A helical surface gives a binder little to reach into. At this site on a KIBRA-like protein from Euteleostomi, small hydrophobic side chains lie among acids and lysines, so a nanobody has to cover the greasy patches while accommodating charges of both signs close by.

Target sequence: MLRDYLAVARDALSAQKEIYQVKEQRLRLAQQEYRQLHDAWKDKSTSQTSLNSRSSSSSKYDPDILKAEISTAKSRVNKLKRDLACMKQELQFKEQGFETLKEMT

Starting nanobody: QVQLVESGGGSVQAGGSLRLSCAASGSTLSDYNIGWFRQAPGKEREGVAALITLAGKAYYADSVKGRFTVSLDNAKNTVYLQMNSLKPEDTALYYCAAIDEDSVALPDPSEYDYWGQGTQVTVSA

This is the structural model for those sequences.
């Protein structure tokens, strides 16, 4: 009974740590994307001093599209941060409980 | 909120096989970790297997390892428990249960939020 519990629990904890590491990598990539979009916005704002603003620029640099992309990227970063914080707390708590039970055997 | 319905239970002789199904509705099973539990008469509900869906890995209690296999069919939104080489001590009410994919799928029934009604498996000598 307890040995069967510990065997499955060890494997479940190990697998969840792997998932945590994958999601941590996703956060790093999401943060990189957000920084790249933010830097593109700054470059656009800095270089747009022209009195000749009638040009129809390509959709790649549409201010409304870029603003929407920045907002989406920021929301994704914030969601990943919250999810990872919750997952880390649960993993730490469950790992302590596992080690306590393992000591009793 | 996911709803779970088990099926596939029945009576077999020792050495036989059964395949249990856990059909989900209301949400996709890929958002959850899935546990299989069983409860024999007069005993506590115990975890027998878990599916960690994002990792694509399944884990088994020592008492069923090598005999039971968990699988997921995303198209049918259904988890299966293939039970081979059944023994009289496998006789129990079998449940599937789900917990959010970000939660650790411990073999503790109290950790799971969503439960099916159970399906009876009876193995005669």
């Amino acid at each position: 009974m307890l040995r069967d519990y510990l065997a499955v629990a060890r494997d479940a904890l190990s697998a969840q740590k792997e998932i945590y590491q994958v999601k941590e990598q996703r956060l790093r990539l999401a943060q990189q994307e957000y920084r790249q979009l933010h830097d593109a916005w700054k470059d656009k704002s800095t270089s747009q001093t022209s009195l000749n603003s009638r040009s129809s620029s390509s959709s790649k640099y549409d201010p409304d599209i870029l603003k929407a992309e920045i907002s989406t990227a920021k929301s994704r970063v914030n969601k990943l941060k919250r999810d990872l914080a919750c997952m880390k707390q649960e993993l730490q708590f469950k790992e302590q409980g596992f080690e306590t039970l393992k000591e009793m055997t | 909120q996911v709803q779970l319905v088990e099926s596939g239970g029945g009576s077999v002789q020792a050495g036989g096989s059964l395949r249990l199904s856990c059909a989900a509705s209301g949400s996709t099973l890929s958002d959850y970790n899935i546990g299989w539990f069983r409860q024999a008469p007069g005993k506590e509900r115990e975890g027998v297997a878990a599916l960690i869906t994002l990792a694509g890995k399944a884990y088994y209690a020592d008492s069923v390892k090598g005999r039971f296999t968990v699988s997921l069919d995303n198209a049918k939104n259904t988890v299966y428990l293939q039970m081979n080489s059944l023994k009289p001590e496998d006789t129990a009410l079998y449940y599937c249960a789900a917990i959010d994919e970000d939660s650790v799928a411990l073999p503790d029934p109290s950790e799971y939020d969503y439960w099916g009604q159970g399906t009876q498996v009876t193995v005669s000598a």

All structures and outcomes here come from a computer's predictions of the interface, and none has been checked by experiment. Residues are numbered sequentially along each chain, with no antibody numbering scheme. Edited residues always belong to the binder, and the partners they touch belong to the target.

## Round 1: Tyr59 and Ala105

The edits are arginine in place of Tyr59 and tyrosine in place of Ala105. Tyr59, in CDR2, rests against the target's Asp11 and Ala15, while Ala105, in CDR3, grazes Ala12.

Predicted binding is reduced, and the starting design remains the current lead. The variant has no reliable placement on the target, so contacts cannot say which edit is responsible.

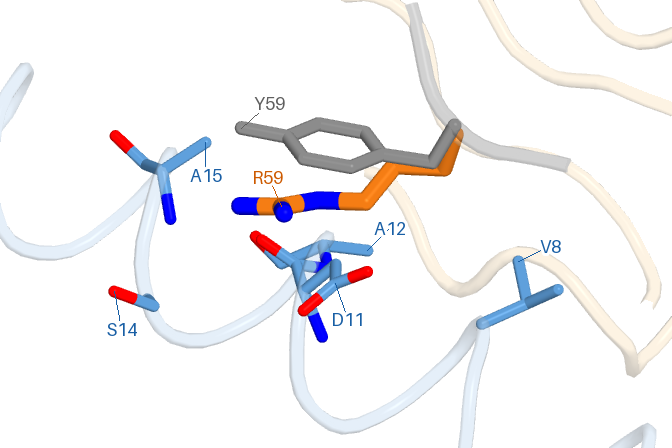
Arginine in place of Tyr59, overlaid on the earlier pose near target Asp11 and Ala15, with the old side chain gray, the new one orange and target residues blue. Each close-up shows one of several predicted models, with close polar atoms joined by dashes; the description keeps to bonds found in a majority of the models.

## Round 2: Tyr59 and Pro107

Next comes tryptophan in place of Tyr59, beside target Asp11 and Ala15, with alanine in place of Pro107. This CDR3 proline lies against the target's Tyr5, Val8 and Ala9.

The pair ranks lower and is dropped. No dependable complex emerges, though losing the proline's hydrophobic contacts is a plausible cost.

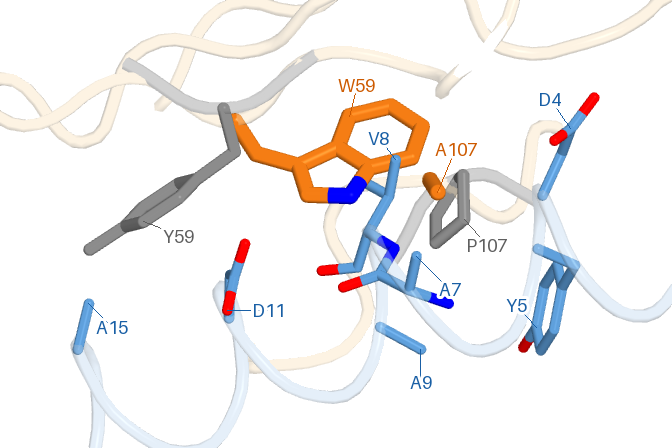
Alanine in place of Pro107 and tryptophan in place of Tyr59, overlaid on the earlier pose near target Tyr5, Val8, Ala9, Asp11 and Ala15.

## Round 3: Ala55 and Asp102

This round puts leucine in place of Ala55, which touches target Ile19 from CDR2, and asparagine in place of Asp102. That CDR3 aspartate forms a backbone hydrogen bond with target Gln16 and a salt bridge with Lys23, and sits near the like charge of Asp83.

The edits are predicted to strengthen binding, and both enter the current lead. Leu55 reaches target Glu18 as well as Ile19. Asn102 hydrogen bonds to Lys23 and Asp83 and nestles against Asp83 and Met87.

The whole pose shifts: the binder's Ile52 moves from Ala15 to Ile19, its Leu54 gains Val22 and Lys23, its Glu101 loses a backbone bond to Gln16, and its Val104 leaves Leu13. A neutral amide probably suits the neighboring lysine and aspartate, and leucine probably buries more surface, but their contributions cannot be separated.

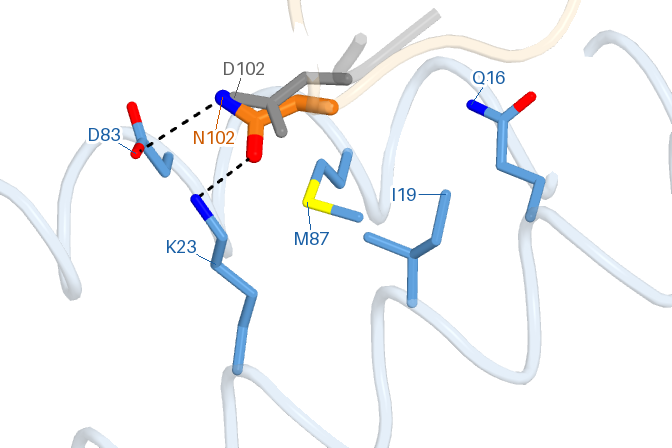
Asparagine in place of Asp102, among target Gln16, Ile19, Lys23, Asp83 and Met87.

## Round 4: Glu101 and Asn102

Proline goes in place of Glu101, which pairs with target Lys23 near Asp83, and tyrosine in place of Asn102, which hydrogen bonds to both.

Predicted binding is sharply reduced, with no convincing docked structure. Proline cannot form the salt bridge and tyrosine may be too bulky for the amide's spot, so either could be at fault.

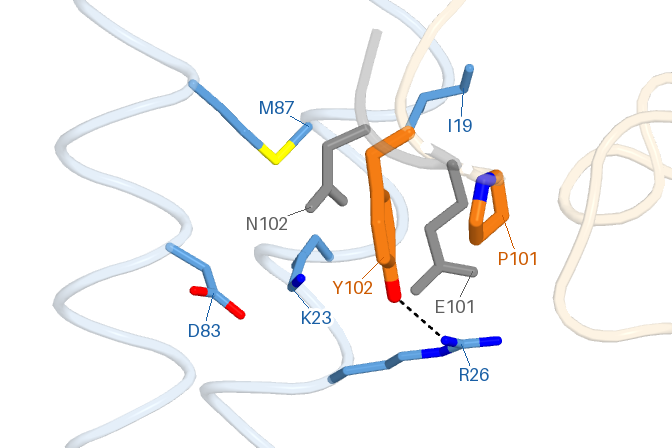
Tyrosine in place of Asn102 and proline in place of Glu101, near target Lys23, Asp83 and Met87.

## Round 5: Tyr59 and Glu101

Tryptophan in place of Tyr59 returns, now with aspartate in place of Glu101. In the current lead, the tyrosine only brushes target Ala15, and the glutamate bridges to Lys23 close to Asp83.

Predicted binding is essentially unchanged, so neither edit is kept. Trp59 meets target Val8, and Asp101 holds the salt bridge without the close approach to Asp83. The binder's Pro107 gains Ala9, while its Glu111 pairs with Lys94 but nears Glu90. These added contacts bring no clear benefit. The tolerance of tryptophan hints that the proline edit mattered in round 2, although the pose differed then.

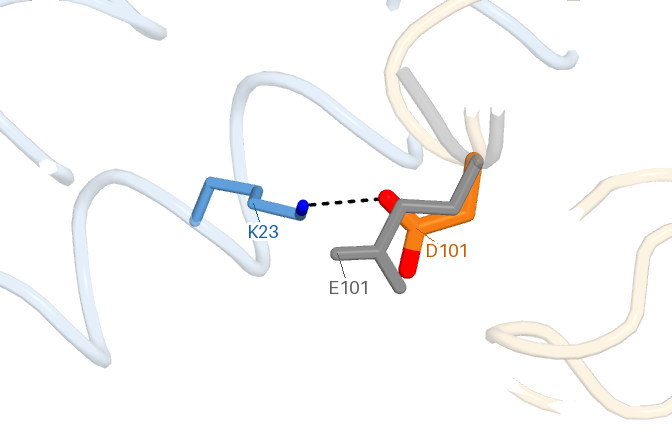
Aspartate in place of Glu101, beside target Lys23.

## Round 6: Leu55 and Asn102

The edits are phenylalanine in place of Leu55, which covers target Glu18 and Ile19, and leucine in place of Asn102, the partner of Lys23, Asp83 and Met87.

The variant ranks far lower and cannot be placed with confidence. Leucine is close to asparagine in size, but its side chain cannot hydrogen bond, which may leave the target's charges poorly satisfied. The ring at position 55 may also crowd the helix.

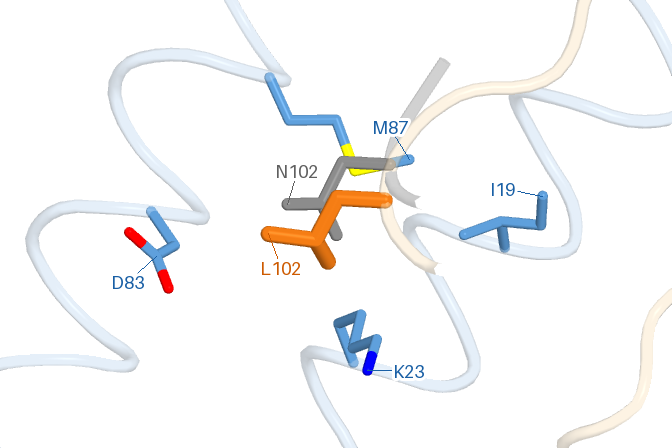
Leucine in place of Asn102, with target Ile19, Lys23, Asp83 and Met87.

## Round 7: Ser103 and Val104

In CDR3, threonine goes in place of Ser103, which skims target Gln16 and Glu90, and phenylalanine in place of Val104. The valine sits on Ala12, Ala15 and Gln16, with backbone hydrogen bonds to Gln16 and Lys94.

This is predicted to weaken binding. Thr103 stays peripheral. Phe104 keeps the alanines and the backbone bond to Gln16, but loses the packing against Gln16 and the bond to Lys94, suggesting that a compact side chain seats the loop better.

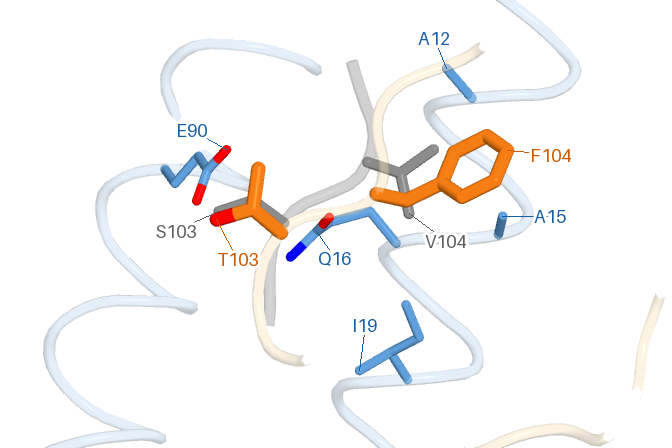
Phenylalanine in place of Val104 and threonine in place of Ser103, near target Ala12, Ala15, Gln16 and Glu90.

## Round 8: Asn102 and Ser103

Here serine stands in place of Asn102, which bonds to target Lys23 and Asp83, and asparagine in place of Ser103, at the fringe of Gln16 and Glu90.

The design ranks lower. Ser102 touches Met87 and makes a backbone bond to Gln16, while Asn103 only grazes Gln16. The hydrogen bonds to Lys23 and Asp83 are gone, probably because serine is too short to span them.

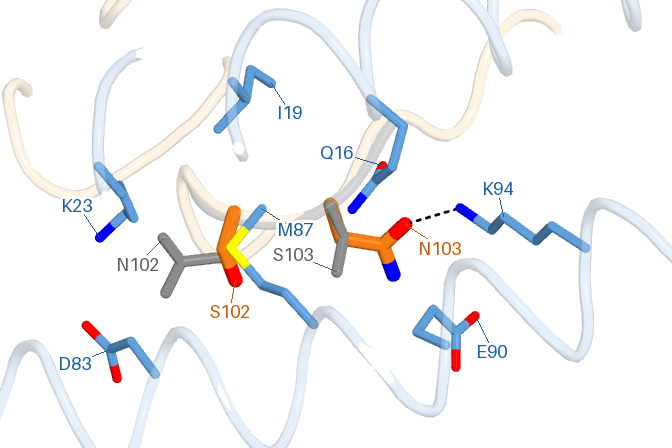
Serine in place of Asn102 and asparagine in place of Ser103, near target Gln16, Lys23, Asp83, Met87 and Glu90.

## Round 9: Glu101 and Leu106

CDR3 receives proline in place of Glu101, the salt bridge partner of target Lys23, and proline in place of Leu106, which lightly touches Val8 and Ala12.

Predicted binding is greatly reduced, and no trustworthy pose remains. Besides removing a charge, the prolines restrict the backbone and may distort the loop.

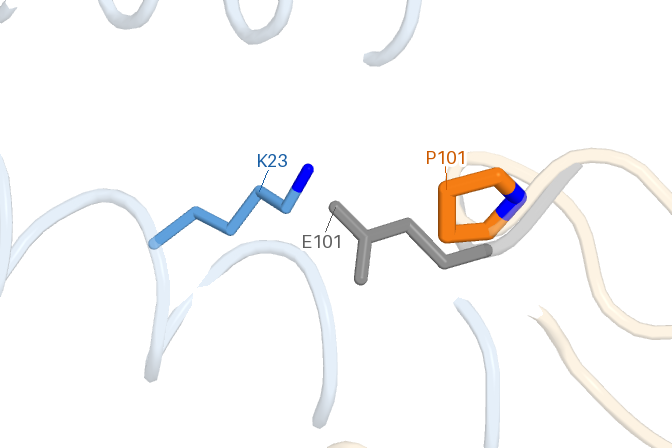
Proline in place of Glu101, beside target Lys23.

## Round 10: Leu55 and Val104

Phenylalanine in place of Leu55 is now paired with aspartate in place of Val104. The leucine lies over target Glu18 and Ile19, and the valine over Ala12, Ala15 and Gln16.

The pair is predicted to weaken binding greatly, leaving the complex uncertain. Burying a carboxylate against alanines would be costly, though phenylalanine at 55 is again a suspect.

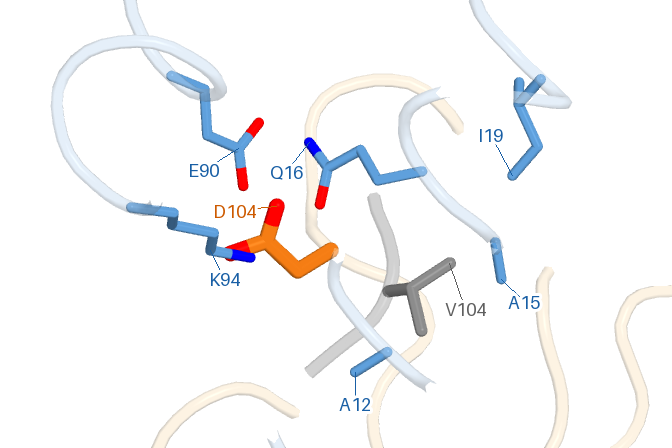
Aspartate in place of Val104, overlaid on the earlier pose near target Ala12, Ala15, Gln16 and Lys94.

## Round 11: Ile52 and Asn102

This round has tryptophan in place of Ile52, a CDR2 contact for target Ile19, and glutamate in place of Asn102, beside Lys23, Asp83 and Met87.

It ranks far lower, without a credible bound arrangement. Glutamate would restore negative charge near Asp83 on a longer side chain, and tryptophan may not fit the isoleucine's space.

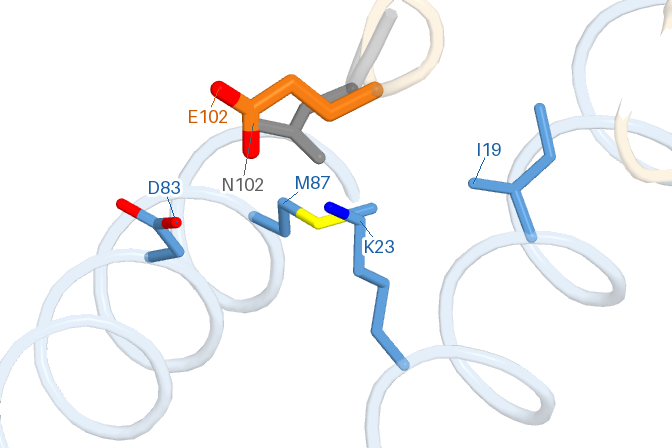
Glutamate in place of Asn102, with target Ile19, Lys23, Asp83 and Met87.

## Round 12: Lys57 and Ser103

The edits are arginine in place of Lys57, which forms a salt bridge from CDR2 to target Glu18, and asparagine in place of Ser103, which skims Gln16 and Glu90.

Predicted binding is improved, and both join the current lead. Arg57 keeps the salt bridge, Asn103 brushes Gln16, Ile19 and Glu90, and the binder's Leu55 now also covers Ala15. These small differences only partly explain the gain. Since Asn103 is acceptable here, serine at 102 looks the likelier problem in round 8.

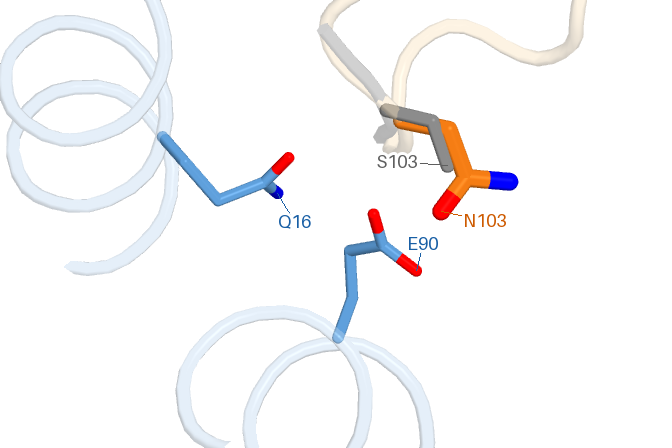
Asparagine in place of Ser103, near target Gln16 and Glu90.

## Round 13: Leu54 and Leu55

CDR2 takes aspartate in place of Leu54 and tyrosine in place of Leu55. The first leucine leans on target Ile19, Val22 and Lys23, the second on Ala15, Glu18 and Ile19.

Predicted binding is much reduced, and the variant finds no reliable position. A charge and a large ring probably both make poor covers for the hydrophobic patch around Ile19.

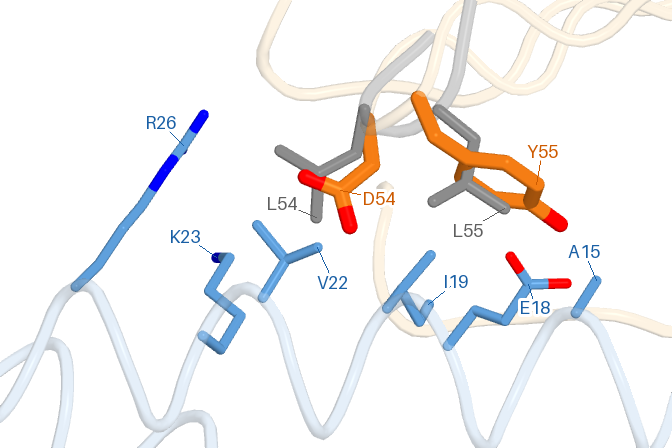
Tyrosine in place of Leu55 and aspartate in place of Leu54, overlaid on the earlier pose near target Ala15, Glu18, Ile19, Val22 and Lys23.

## Round 14: Pro107 and Asp113

Phenylalanine goes in place of Pro107 and serine in place of Asp113. Neither CDR3 residue touches the target consistently in the current lead.

The variant ranks higher, and both edits are carried forward. Phe107 settles against target Val8, while Ser113 has no lasting partner. The added hydrophobic contact is the most visible explanation, but an indirect effect of removing the aspartate remains possible.

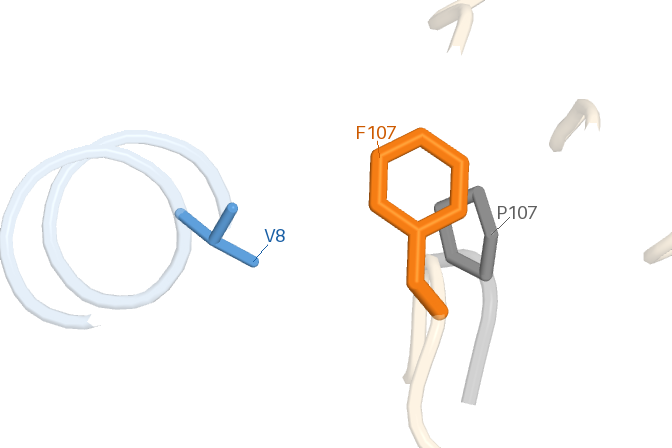
Phenylalanine in place of Pro107, beside target Val8.

## Round 15: Leu106 and Phe107

Next are isoleucine in place of Leu106, which by now rests on target Asp11 and Ala12, and valine in place of Phe107, on Val8.

These edits are predicted to weaken binding. Both new residues keep the same partners, so the contacts do not explain the loss. Side chains that branch near the backbone may fit this stretch less snugly.

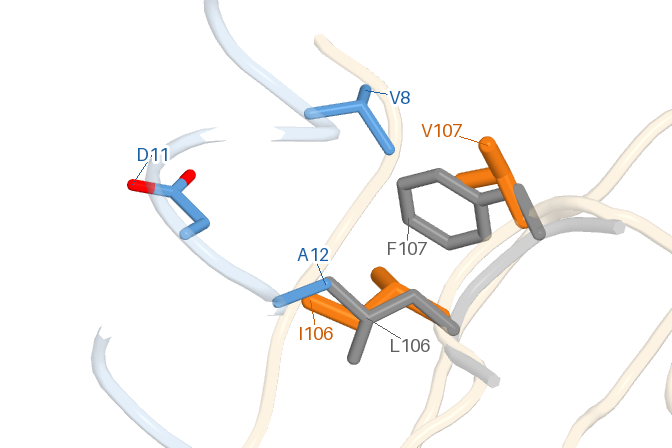
Isoleucine in place of Leu106 and valine in place of Phe107, with target Val8, Asp11 and Ala12.

## Round 16: Leu55 and Val104

This round combines isoleucine in place of Leu55, over target Ala15, Glu18 and Ile19, with phenylalanine in place of Val104, over Ala12, Ala15 and Gln16.

The design ranks far lower, and its pose shifts. Ile55 keeps the leucine's partners, but Phe104 now lies on Gln16 and Ile19 without the backbone bonds to Gln16 and Lys94. The binder's Asn102 loses its backbone bond to Gln16 and its packing against Asp83 and Met87.

New contacts from binder Ile52, Leu54 and Arg57 to target Ile19, Arg26 and the Asp11 backbone, respectively, do not compensate. Together with round 7, this suggests that a ring at 104 unseats CDR3.

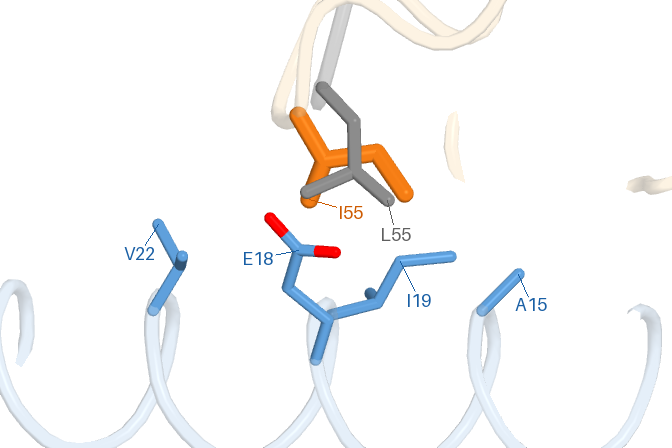
Isoleucine in place of Leu55, among target Ala15, Glu18, Ile19 and Val22.

## Round 17: Tyr59 and Asn103

The edits are aspartate in place of Tyr59, which lies against target Asp11, and arginine in place of Asn103, which grazes Gln16, Ile19 and Glu90.

Predicted binding is sharply reduced, even though Arg103 gains packing and a salt bridge with Glu90. Asp59 has no consistent contact, and while the binder's Ile52 gains Ile19, its Leu55 loses Ala15 and its Phe107 loses Val8. Repulsion from target Asp11 may contribute, and the new ion pair apparently cannot repay the lost packing.

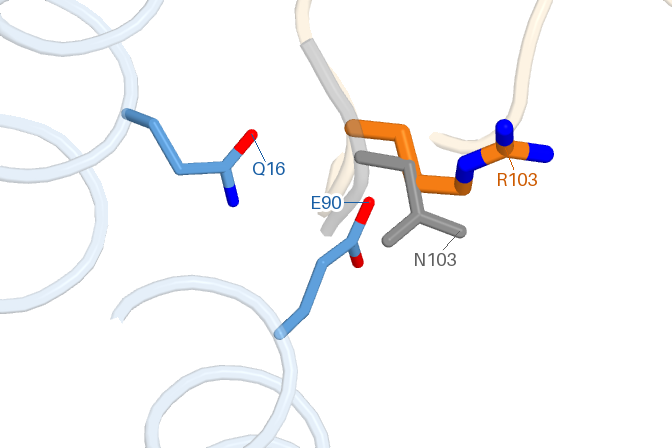
Arginine in place of Asn103, near target Gln16 and Glu90.

## What the predictions favor

The best design is the lead from round 14, which ranks far higher than the start. It carries Leu55, Arg57, Asn102, Asn103, Phe107 and Ser113.

Final sequence: QVQLVESGGGSVQAGGSLRLSCAASGSTLSDYNIGWFRQAPGKEREGVAALITLLGRAYYADSVKGRFTVSLDNAKNTVYLQMNSLKPEDTALYYCAAIDENNVALFDPSEYSYWGQGTQVTVSA

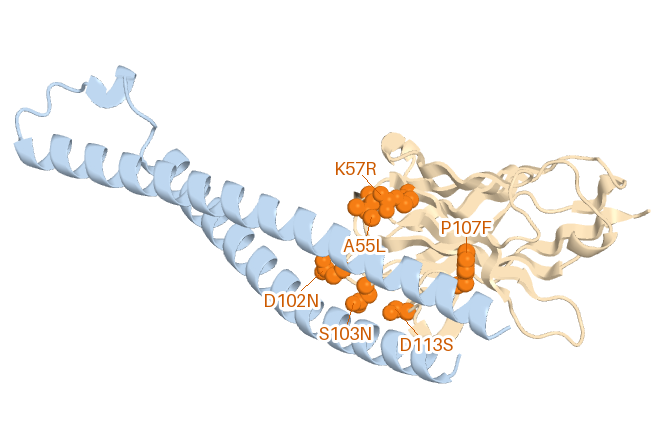
The final complex, with the target pale blue, the binder pale orange and the side chains that differ from the start as orange spheres.

Because every edit came with a partner, preferences at single positions are inferences. The predictions favor hydrophobic cover along the target's helix: binder Leu54 and Leu55 around Ile19, a compact Val104 over Ala12 and Ala15, Leu106 by Asp11 and Ala12, and Phe107 on Val8. Valine at 104 also preserves the backbone bonds to target Gln16 and Lys94, and an aromatic residue appears to suit binder position 59.

For the target's charges, they favor a basic residue at binder position 57 facing Glu18, an acid at 101 facing Lys23, and a neutral asparagine at 102 that hydrogen bonds to both Lys23 and Asp83.

The changes to avoid are those seen in lower-ranking designs: rings at 52, 55 or 104, acids at 54, 59 or 104, proline at 101 or 106, and replacements at 102 that give up the amide.